How do you grip a surface where hydrophobic side chains sit among charged ones and exposed backbone? A binder must cover the greasy parts while offering partners to any polar groups it takes away from water. That is the problem posed by our target, a DNA-directed DNA polymerase family A palm domain-containing protein from Pseudomonadota.

Here is the target: MLADIHTDDLAAAVRYALETTRATTVCPFHDDVIVRIGDDAAESHAFERAKRIVKSDGTKWDKEALRGELSRQLGAAADGRCPKCDPKASRP

We start from this 64-residue minibinder: SPEEERELFEKAVEIYKENGIDVSVEEVEEIAKENGIKPSSDPKEFKFMLTLILSLLKEKRAAQ

Here is the predicted structure of the unmutated complex.
């Protein structure tokens, strides 16, 4: 039954949308680093994609909750490139 | 791998058919390619993929 294929994990849904639109990417050498690419079109596509993902009861996520979580994850991501791949750029 | 990705899409098609959605693996693969969707064996990501592809499939069929 399709009800079994939904989840109520907003953070996971937003991460999936950002990753599959390539608004963010996981560093190929450091899988604990998420990089914000900086593609504004991809970020807009991520929001549209996240809106298509539904909760377990068949309803869509709240748009304000999606925007808030999307902003949080984009802000937490490494800006433009992985700091572990360029140690000189990440030095304090 | 291409073989692992096809197996995941075949699993998706089985789930869609069990739920009354008549779709081929080729249709699912085409939608995924058109939208940059790479399948994952992670259970949460797989569920997100199923929901997303279904939404895109319905939209595509409604436009015909």
């Amino acid at each position: 039954m399709l009800a079994d294929i939904h989840t109520d994990d907003l953070a996971a849904a937003v991460r999936y949308a950002l990753e599959t639109t390539r608004a963010t990417t996981v560093c190929p050498f450091h899988d604990d680093v998420i990089v914000r690419i900086g593609d504004d079109a991809a970020e807009s596509h991520a929001f549209e994609r996240a809106k298509r993902i539904v909760k377990s009861d068949g309803t869509k996520w709240d748009k304000e909750a999606l925007r808030g979580e999307l902003s949080r994850q984009l802000g937490a991501a490494a800006d433009g490139r992985c700091p572990k791949c360029d140690p000189k750029a990440s030095r304090p | 791998s291409p073989e692992e990705e096809r197996e995941l899409f075949e699993k998706a098609v089985e789930i869609y058919k069990e739920n009354g959605i008549d779709v081929s693996v080729e249709e699912v693969e085409e939608i995924a390619k058109e939208n940059g969707i790479k399948p994952s064996s992670d259970p949460k990501e797989f569920k997100f993929m199923l929901t997303l592809i279904l939404s895109l499939l319905k939209e595509k069929r409604a436009a015909q």

All the structures and binding outcomes here come from computation, and none from measurement. Each design is compared with the best so far, the working design.

## Design 1: N35E+E45L

The binder's Asn35 hydrogen-bonds through its backbone to target Arg49, while its Glu45 rests against target Tyr16, near Glu19. Replacing both gives a far better predicted binder, our new working design. Glu35 keeps the backbone bond, Leu45 only grazes Tyr16, and binder Ser55 gains a bond to target Arg52's backbone. Relieving repulsion from Glu19 may help, but neither replacement can be credited alone.

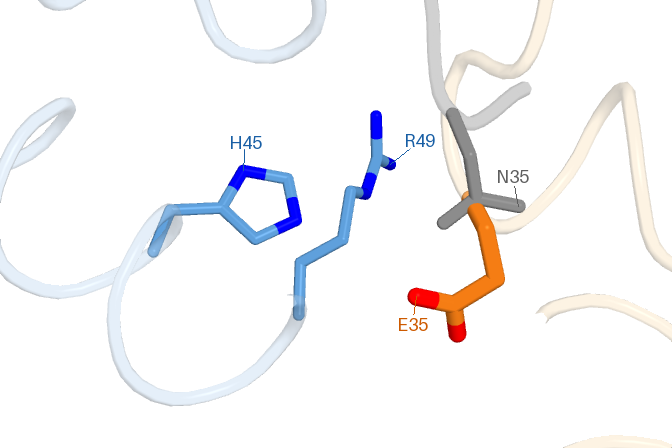
N35E beside target His45 and Arg49, with the old side chain gray, the new one orange and target residues blue. Only one of the repeated predictions is pictured each time, with dashes for its possible hydrogen bonds; only those that persist from model to model count as bonds in the text.

## Design 2: F48L

Phe48, on the binder's third helix, nestles among target Thr7, Ala12, Ala13, Tyr16 and Ile53. With leucine, this design is a far poorer predicted binder. Leu48 misses Ile53, and binder Thr51 loses target Val54. Those losses seem to outweigh gains elsewhere, including a salt bridge to target Arg49.

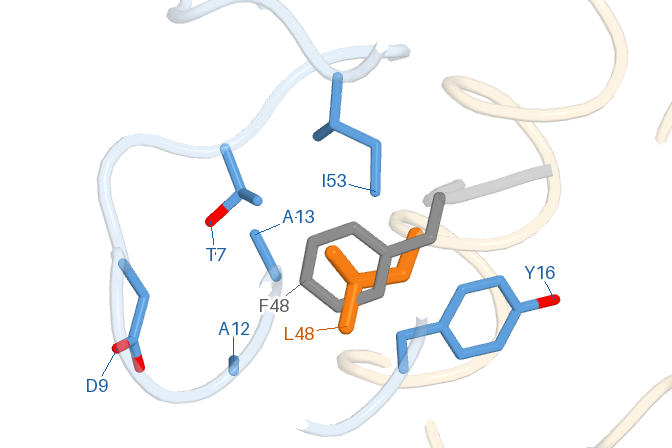
F48L among target Thr7, Ala12, Ala13, Tyr16 and Ile53.

## Design 3: K47A

Next door, binder Lys47 lies along target Asp4, Ile5 and His6, hydrogen-bonding to the backbone of Ala3 and His6. Alanine makes a much poorer predicted binder. It touches only Ile5, and binder Thr51 loses packing too, suggesting that lysine helps hold this target segment in place.

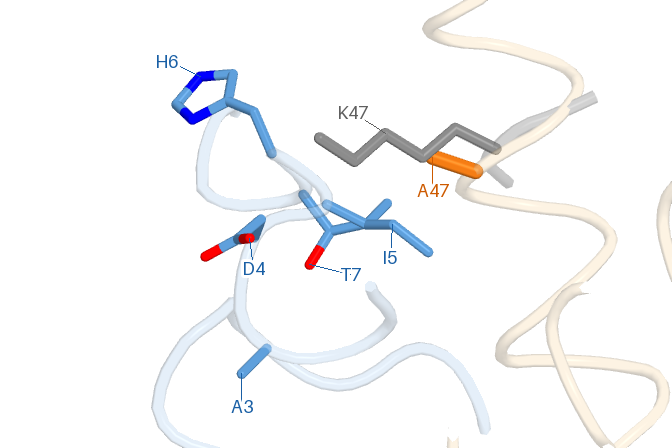
K47A beside target Ala3 through Thr7.

## Design 4: L54F+L56Y

Binder Leu54 meets target Ile5, and binder Leu56 meets target Arg52. Make both aromatic, and we have a far poorer predicted binder. The rings keep those partners and Phe54 adds target Leu2, but binder Thr51 loses target His6 and Val54. Either ring might be nudging the helix aside.

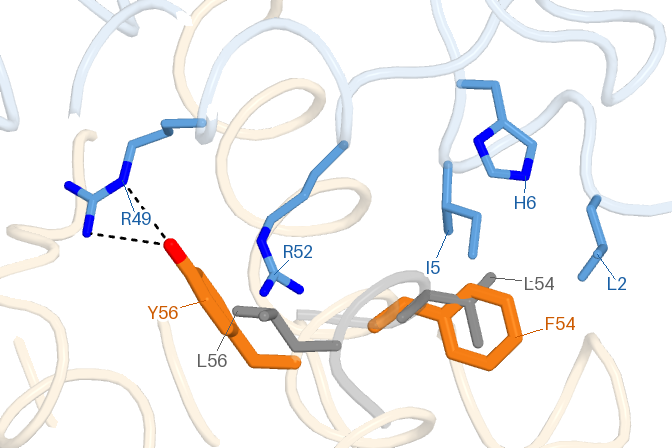
L54F+L56Y with target Leu2, Ile5, His6, Arg49 and Arg52.

## Design 5: K47Q

Glutamine now replaces binder Lys47, the partner of the target's Ala3 and His6 backbone. The result is a much poorer predicted binder. No reliable arrangement of the complex emerges; perhaps a shorter, neutral side chain cannot sustain those bonds.

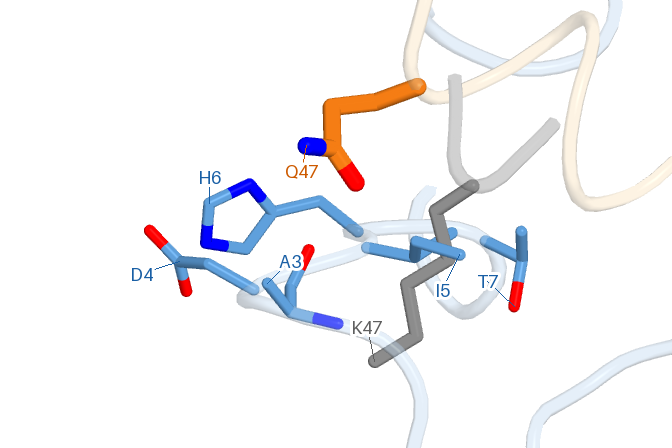
K47Q beside target Ala3 through Thr7.

## Design 6: T51S

Binder Thr51 bonds to the backbone of target Ile5 and touches His6, Ile53 and Val54. The serine version is a better predicted binder and becomes the working design. Ser51 hydrogen-bonds to His6 and the Val54 backbone, although binder Lys44 loses its salt bridge to target Asp9. Shedding a methyl group probably lets the hydroxyl settle more favorably.

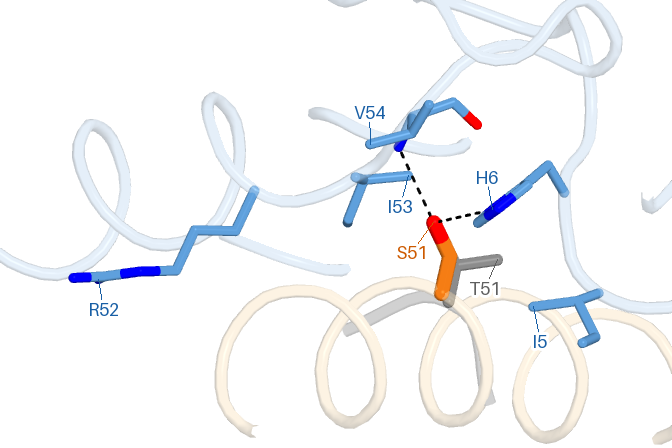
T51S among target Ile5, His6, Ile53 and Val54.

## Design 7: K47R

Arginine preserves the charge of binder Lys47, which still bonds to the target backbone at Ala3 and His6. This design is a poorer predicted binder. Arg47 keeps the same partners and binder Ile15 gains target Ile5, so the contacts do not explain the decline.

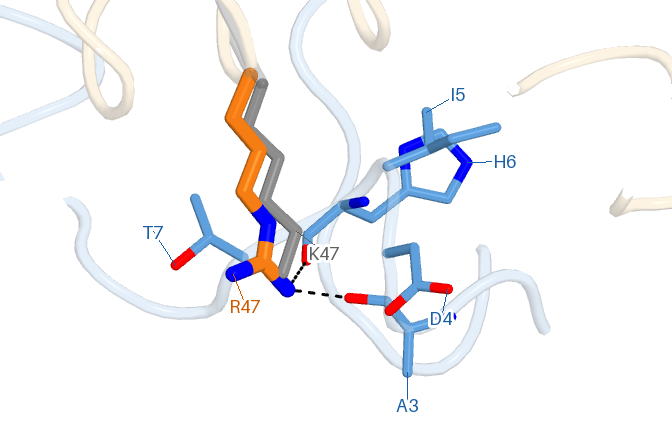
K47R beside target Ala3 through Thr7.

## Design 8: G36W

Gly36, in a binder loop, just brushes target Thr20 and Arg49. Tryptophan here yields a far poorer predicted binder, whose placement is uncertain. The loop may need glycine's flexibility, or simply lack room for the ring.

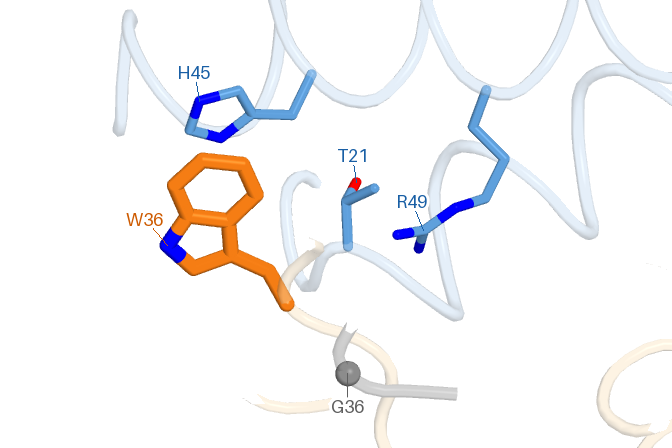
G36W near target Thr21, His45 and Arg49.

## Design 9: E35S+S51G

Binder Glu35 bonds through its backbone to target Arg49, and binder Ser51 bonds to target His6 and Val54. Shrinking both leaves a much poorer predicted binder, with no trustworthy docking. Glycine lacks the hydroxyl and tends to destabilize helices, though either replacement could be responsible.

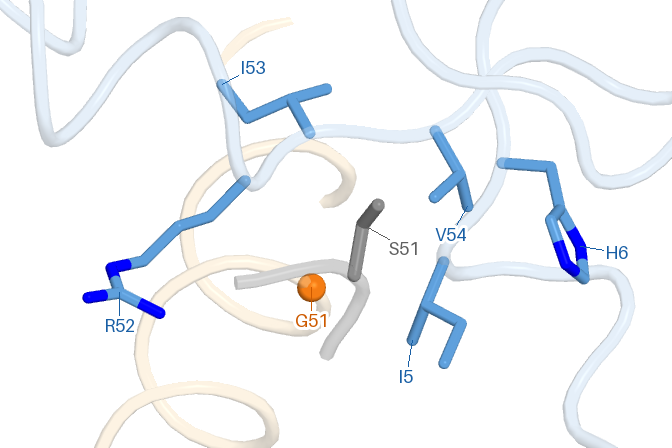
S51G among target Ile5, His6, Ile53 and Val54.

## Design 10: F48W

We enlarge binder Phe48, which covers the target patch around Ala12, Ala13, Tyr16 and Ile53. A far poorer predicted binder results. It cannot be placed with confidence, plausibly because tryptophan's double ring overfills the space.

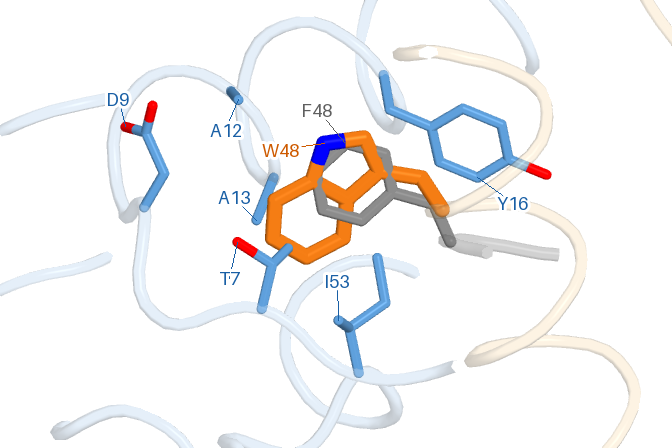
F48W among target Thr7, Ala12, Ala13, Tyr16 and Ile53.

## Design 11: K47W

Tryptophan next replaces binder Lys47, which runs past target Asp4 and Ile5 to bond with the backbone. This is a much poorer predicted binder, lacking a well-defined binding mode. A broad, rigid ring presumably cannot follow lysine's path.

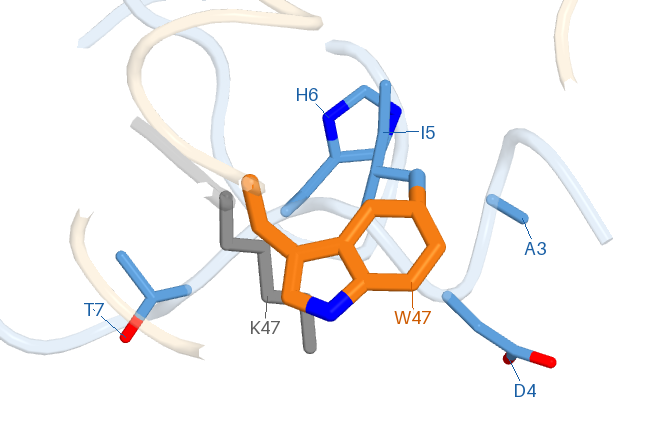
K47W beside target Ala3 through Thr7.

## Design 12: K44R

In the working design, Lys44 makes only glancing contact with target Asp9. The arginine version is a poorer predicted binder. Arg44 finds no lasting partner, so positive charge alone appears insufficient here.

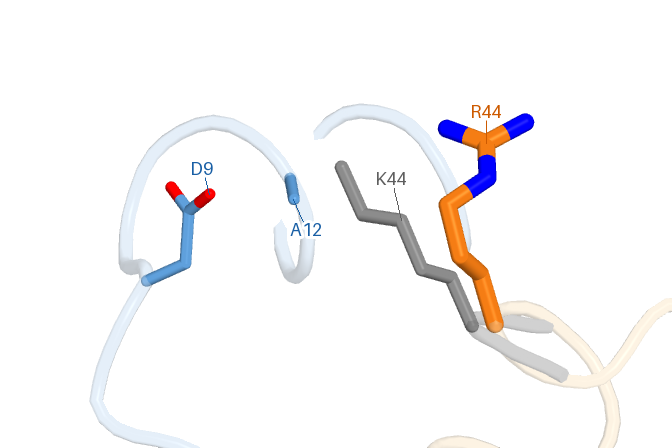
K44R near target Asp9 and Ala12.

## Design 13: L50R

Binder Leu50 leans on target Ile5. Switching to arginine produces a far poorer predicted binder. Arg50 bonds to target Asp4's backbone but gives up Ile5, and that bond probably cannot repay the lost hydrophobic packing.

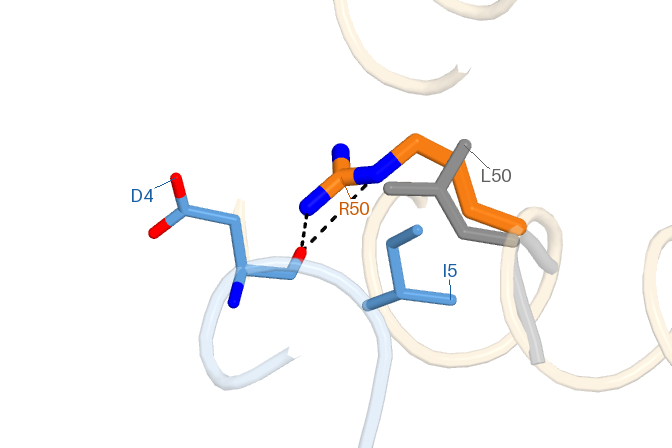
L50R near target Asp4 and Ile5.

## Design 14: F48L

Leucine again replaces binder Phe48, which still touches target Thr7, Ala12, Ala13, Tyr16 and Ile53. This time the design is a better predicted binder, and we carry it forward. Leu48 releases Thr7 but keeps Ile53, and binder Glu35 gains a salt bridge to target Arg49.

That bridge also appears in design 2, whose sequence differs only by having Thr51. Perhaps the smaller Ser51 lets the helix sit where leucine can reach Ile53. The value of a replacement can depend on its neighbors.

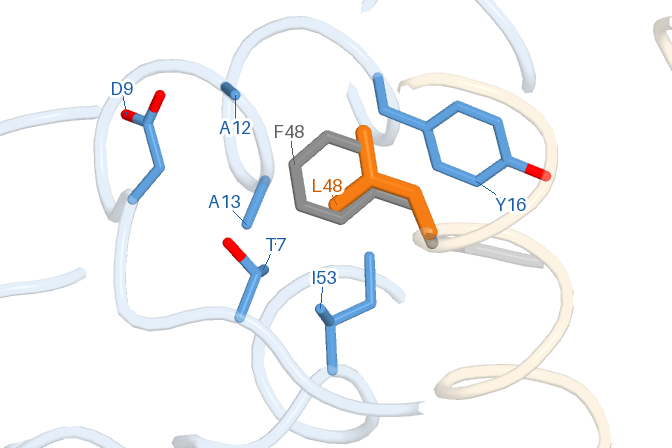
F48L among target Thr7, Ala12, Ala13, Tyr16 and Ile53.

## Design 15: K47R

With Leu48 in place, arginine again replaces binder Lys47, which bonds to the backbone of target Ala3 and His6. Predicted binding is essentially unchanged, and the working design keeps lysine. Arg47 retains the packing and the Ala3 bond, suggesting that the His6 bond is dispensable in this setting.

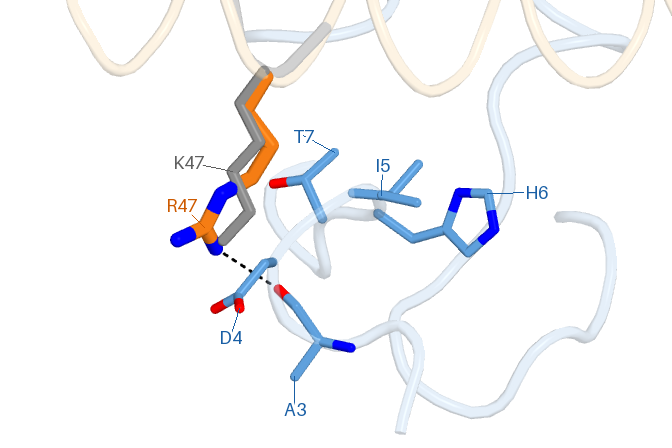
K47R beside target Ala3 through Thr7.

## Design 16: K44Y

Binder Lys44 has by now regained its salt bridge to target Asp9. With tyrosine, we get a poorer predicted binder. Tyr44 hydrogen-bonds to Asp9 and rests against it and target Ala12, apparently an inadequate substitute for the charge pair.

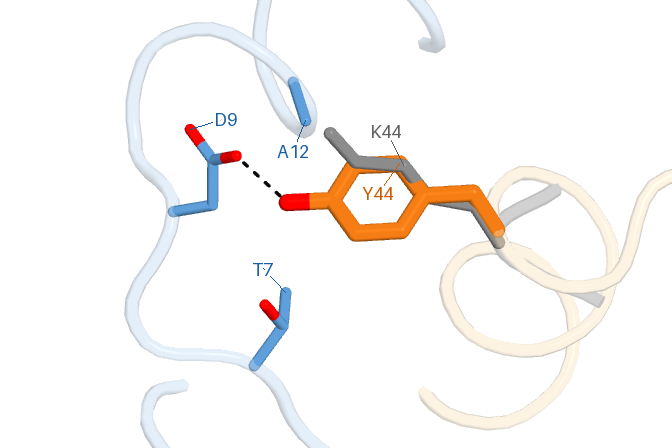
K44Y near target Thr7, Asp9 and Ala12.

## Design 17: L50W

Binder Leu50, against target Ile5, gives way to a larger hydrophobic residue. The tryptophan design is a far poorer predicted binder, with no dependable position on the target. Size and shape likely matter here alongside hydrophobicity.

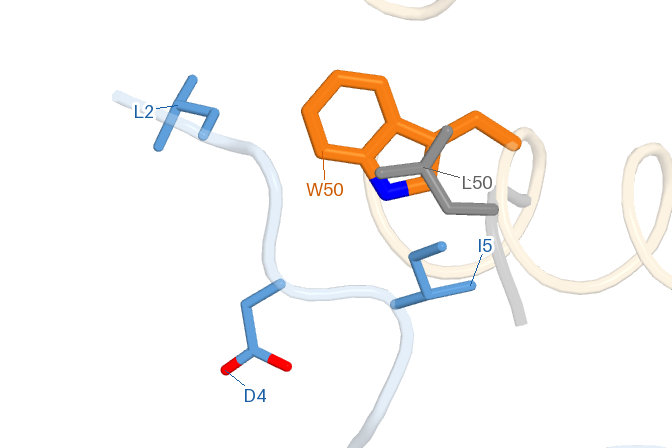
L50W near target Leu2, Asp4 and Ile5.

## Design 18: E35T+K47E

Binder Glu35 pairs with target Arg49, while binder Lys47 holds the target backbone around Asp4. Threonine and glutamate in their places make a much poorer predicted binder, and its contacts are uncertain. Losing the salt bridge could hurt, as could putting an acid beside Asp4; this design cannot separate the two.

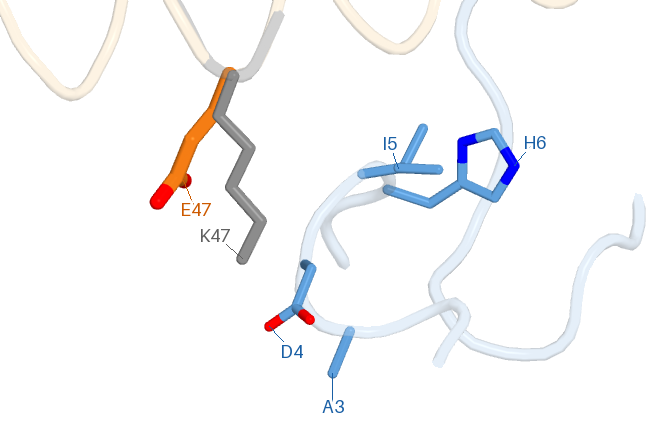
K47E, laid onto the working design's pose, beside target Ala3 through His6.

## What this target wants

Design 14 is the best overall, carrying N35E+E45L+F48L+T51S. It is a far better predicted binder than the start, with a confidently modelled interface.

Its sequence is: SPEEERELFEKAVEIYKENGIDVSVEEVEEIAKEEGIKPSSDPKLFKLMLSLILSLLKEKRAAQ

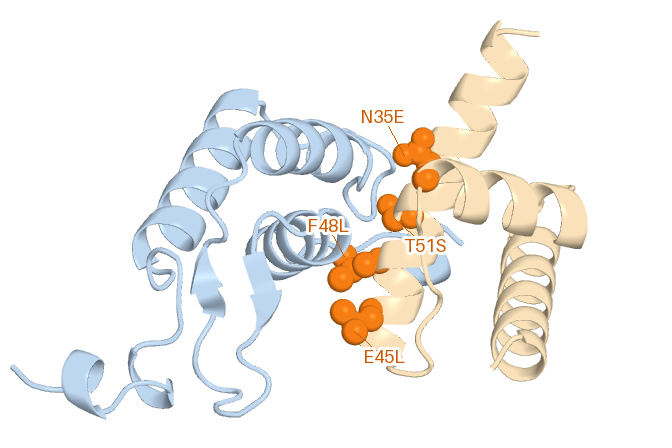
The whole final complex, with the target pale blue, the binder pale orange and side chains that differ from the start as orange spheres.

The binder's third helix carries most of the interface. At binder position 47, the predictions favor a long, positive hydrogen-bond donor reaching the target backbone: lysine, which arginine at best matches. They favor leucine at 50 against target Ile5, and a small hydroxyl at 51 between target His6 and Val54. Binder position 48 suits a hydrophobic residue reaching target Ile53, with phenylalanine preferred alongside Thr51 and leucine alongside Ser51.

Around this core, binder Glu35, Lys44 and Glu59 pair with target Arg49, Asp9 and Arg52, respectively. The favored binder also has leucines at 52, 54 and 56 for packing, and no acid at 45, although that change is never tested alone.

The predictions argue against tryptophan at binder positions 36, 47, 48 and 50, paired aromatics at 54 and 56, arginine at 50, and removing the positive charge at 47. They favor modestly sized hydrophobic side chains, with polar groups placed where the target can answer them.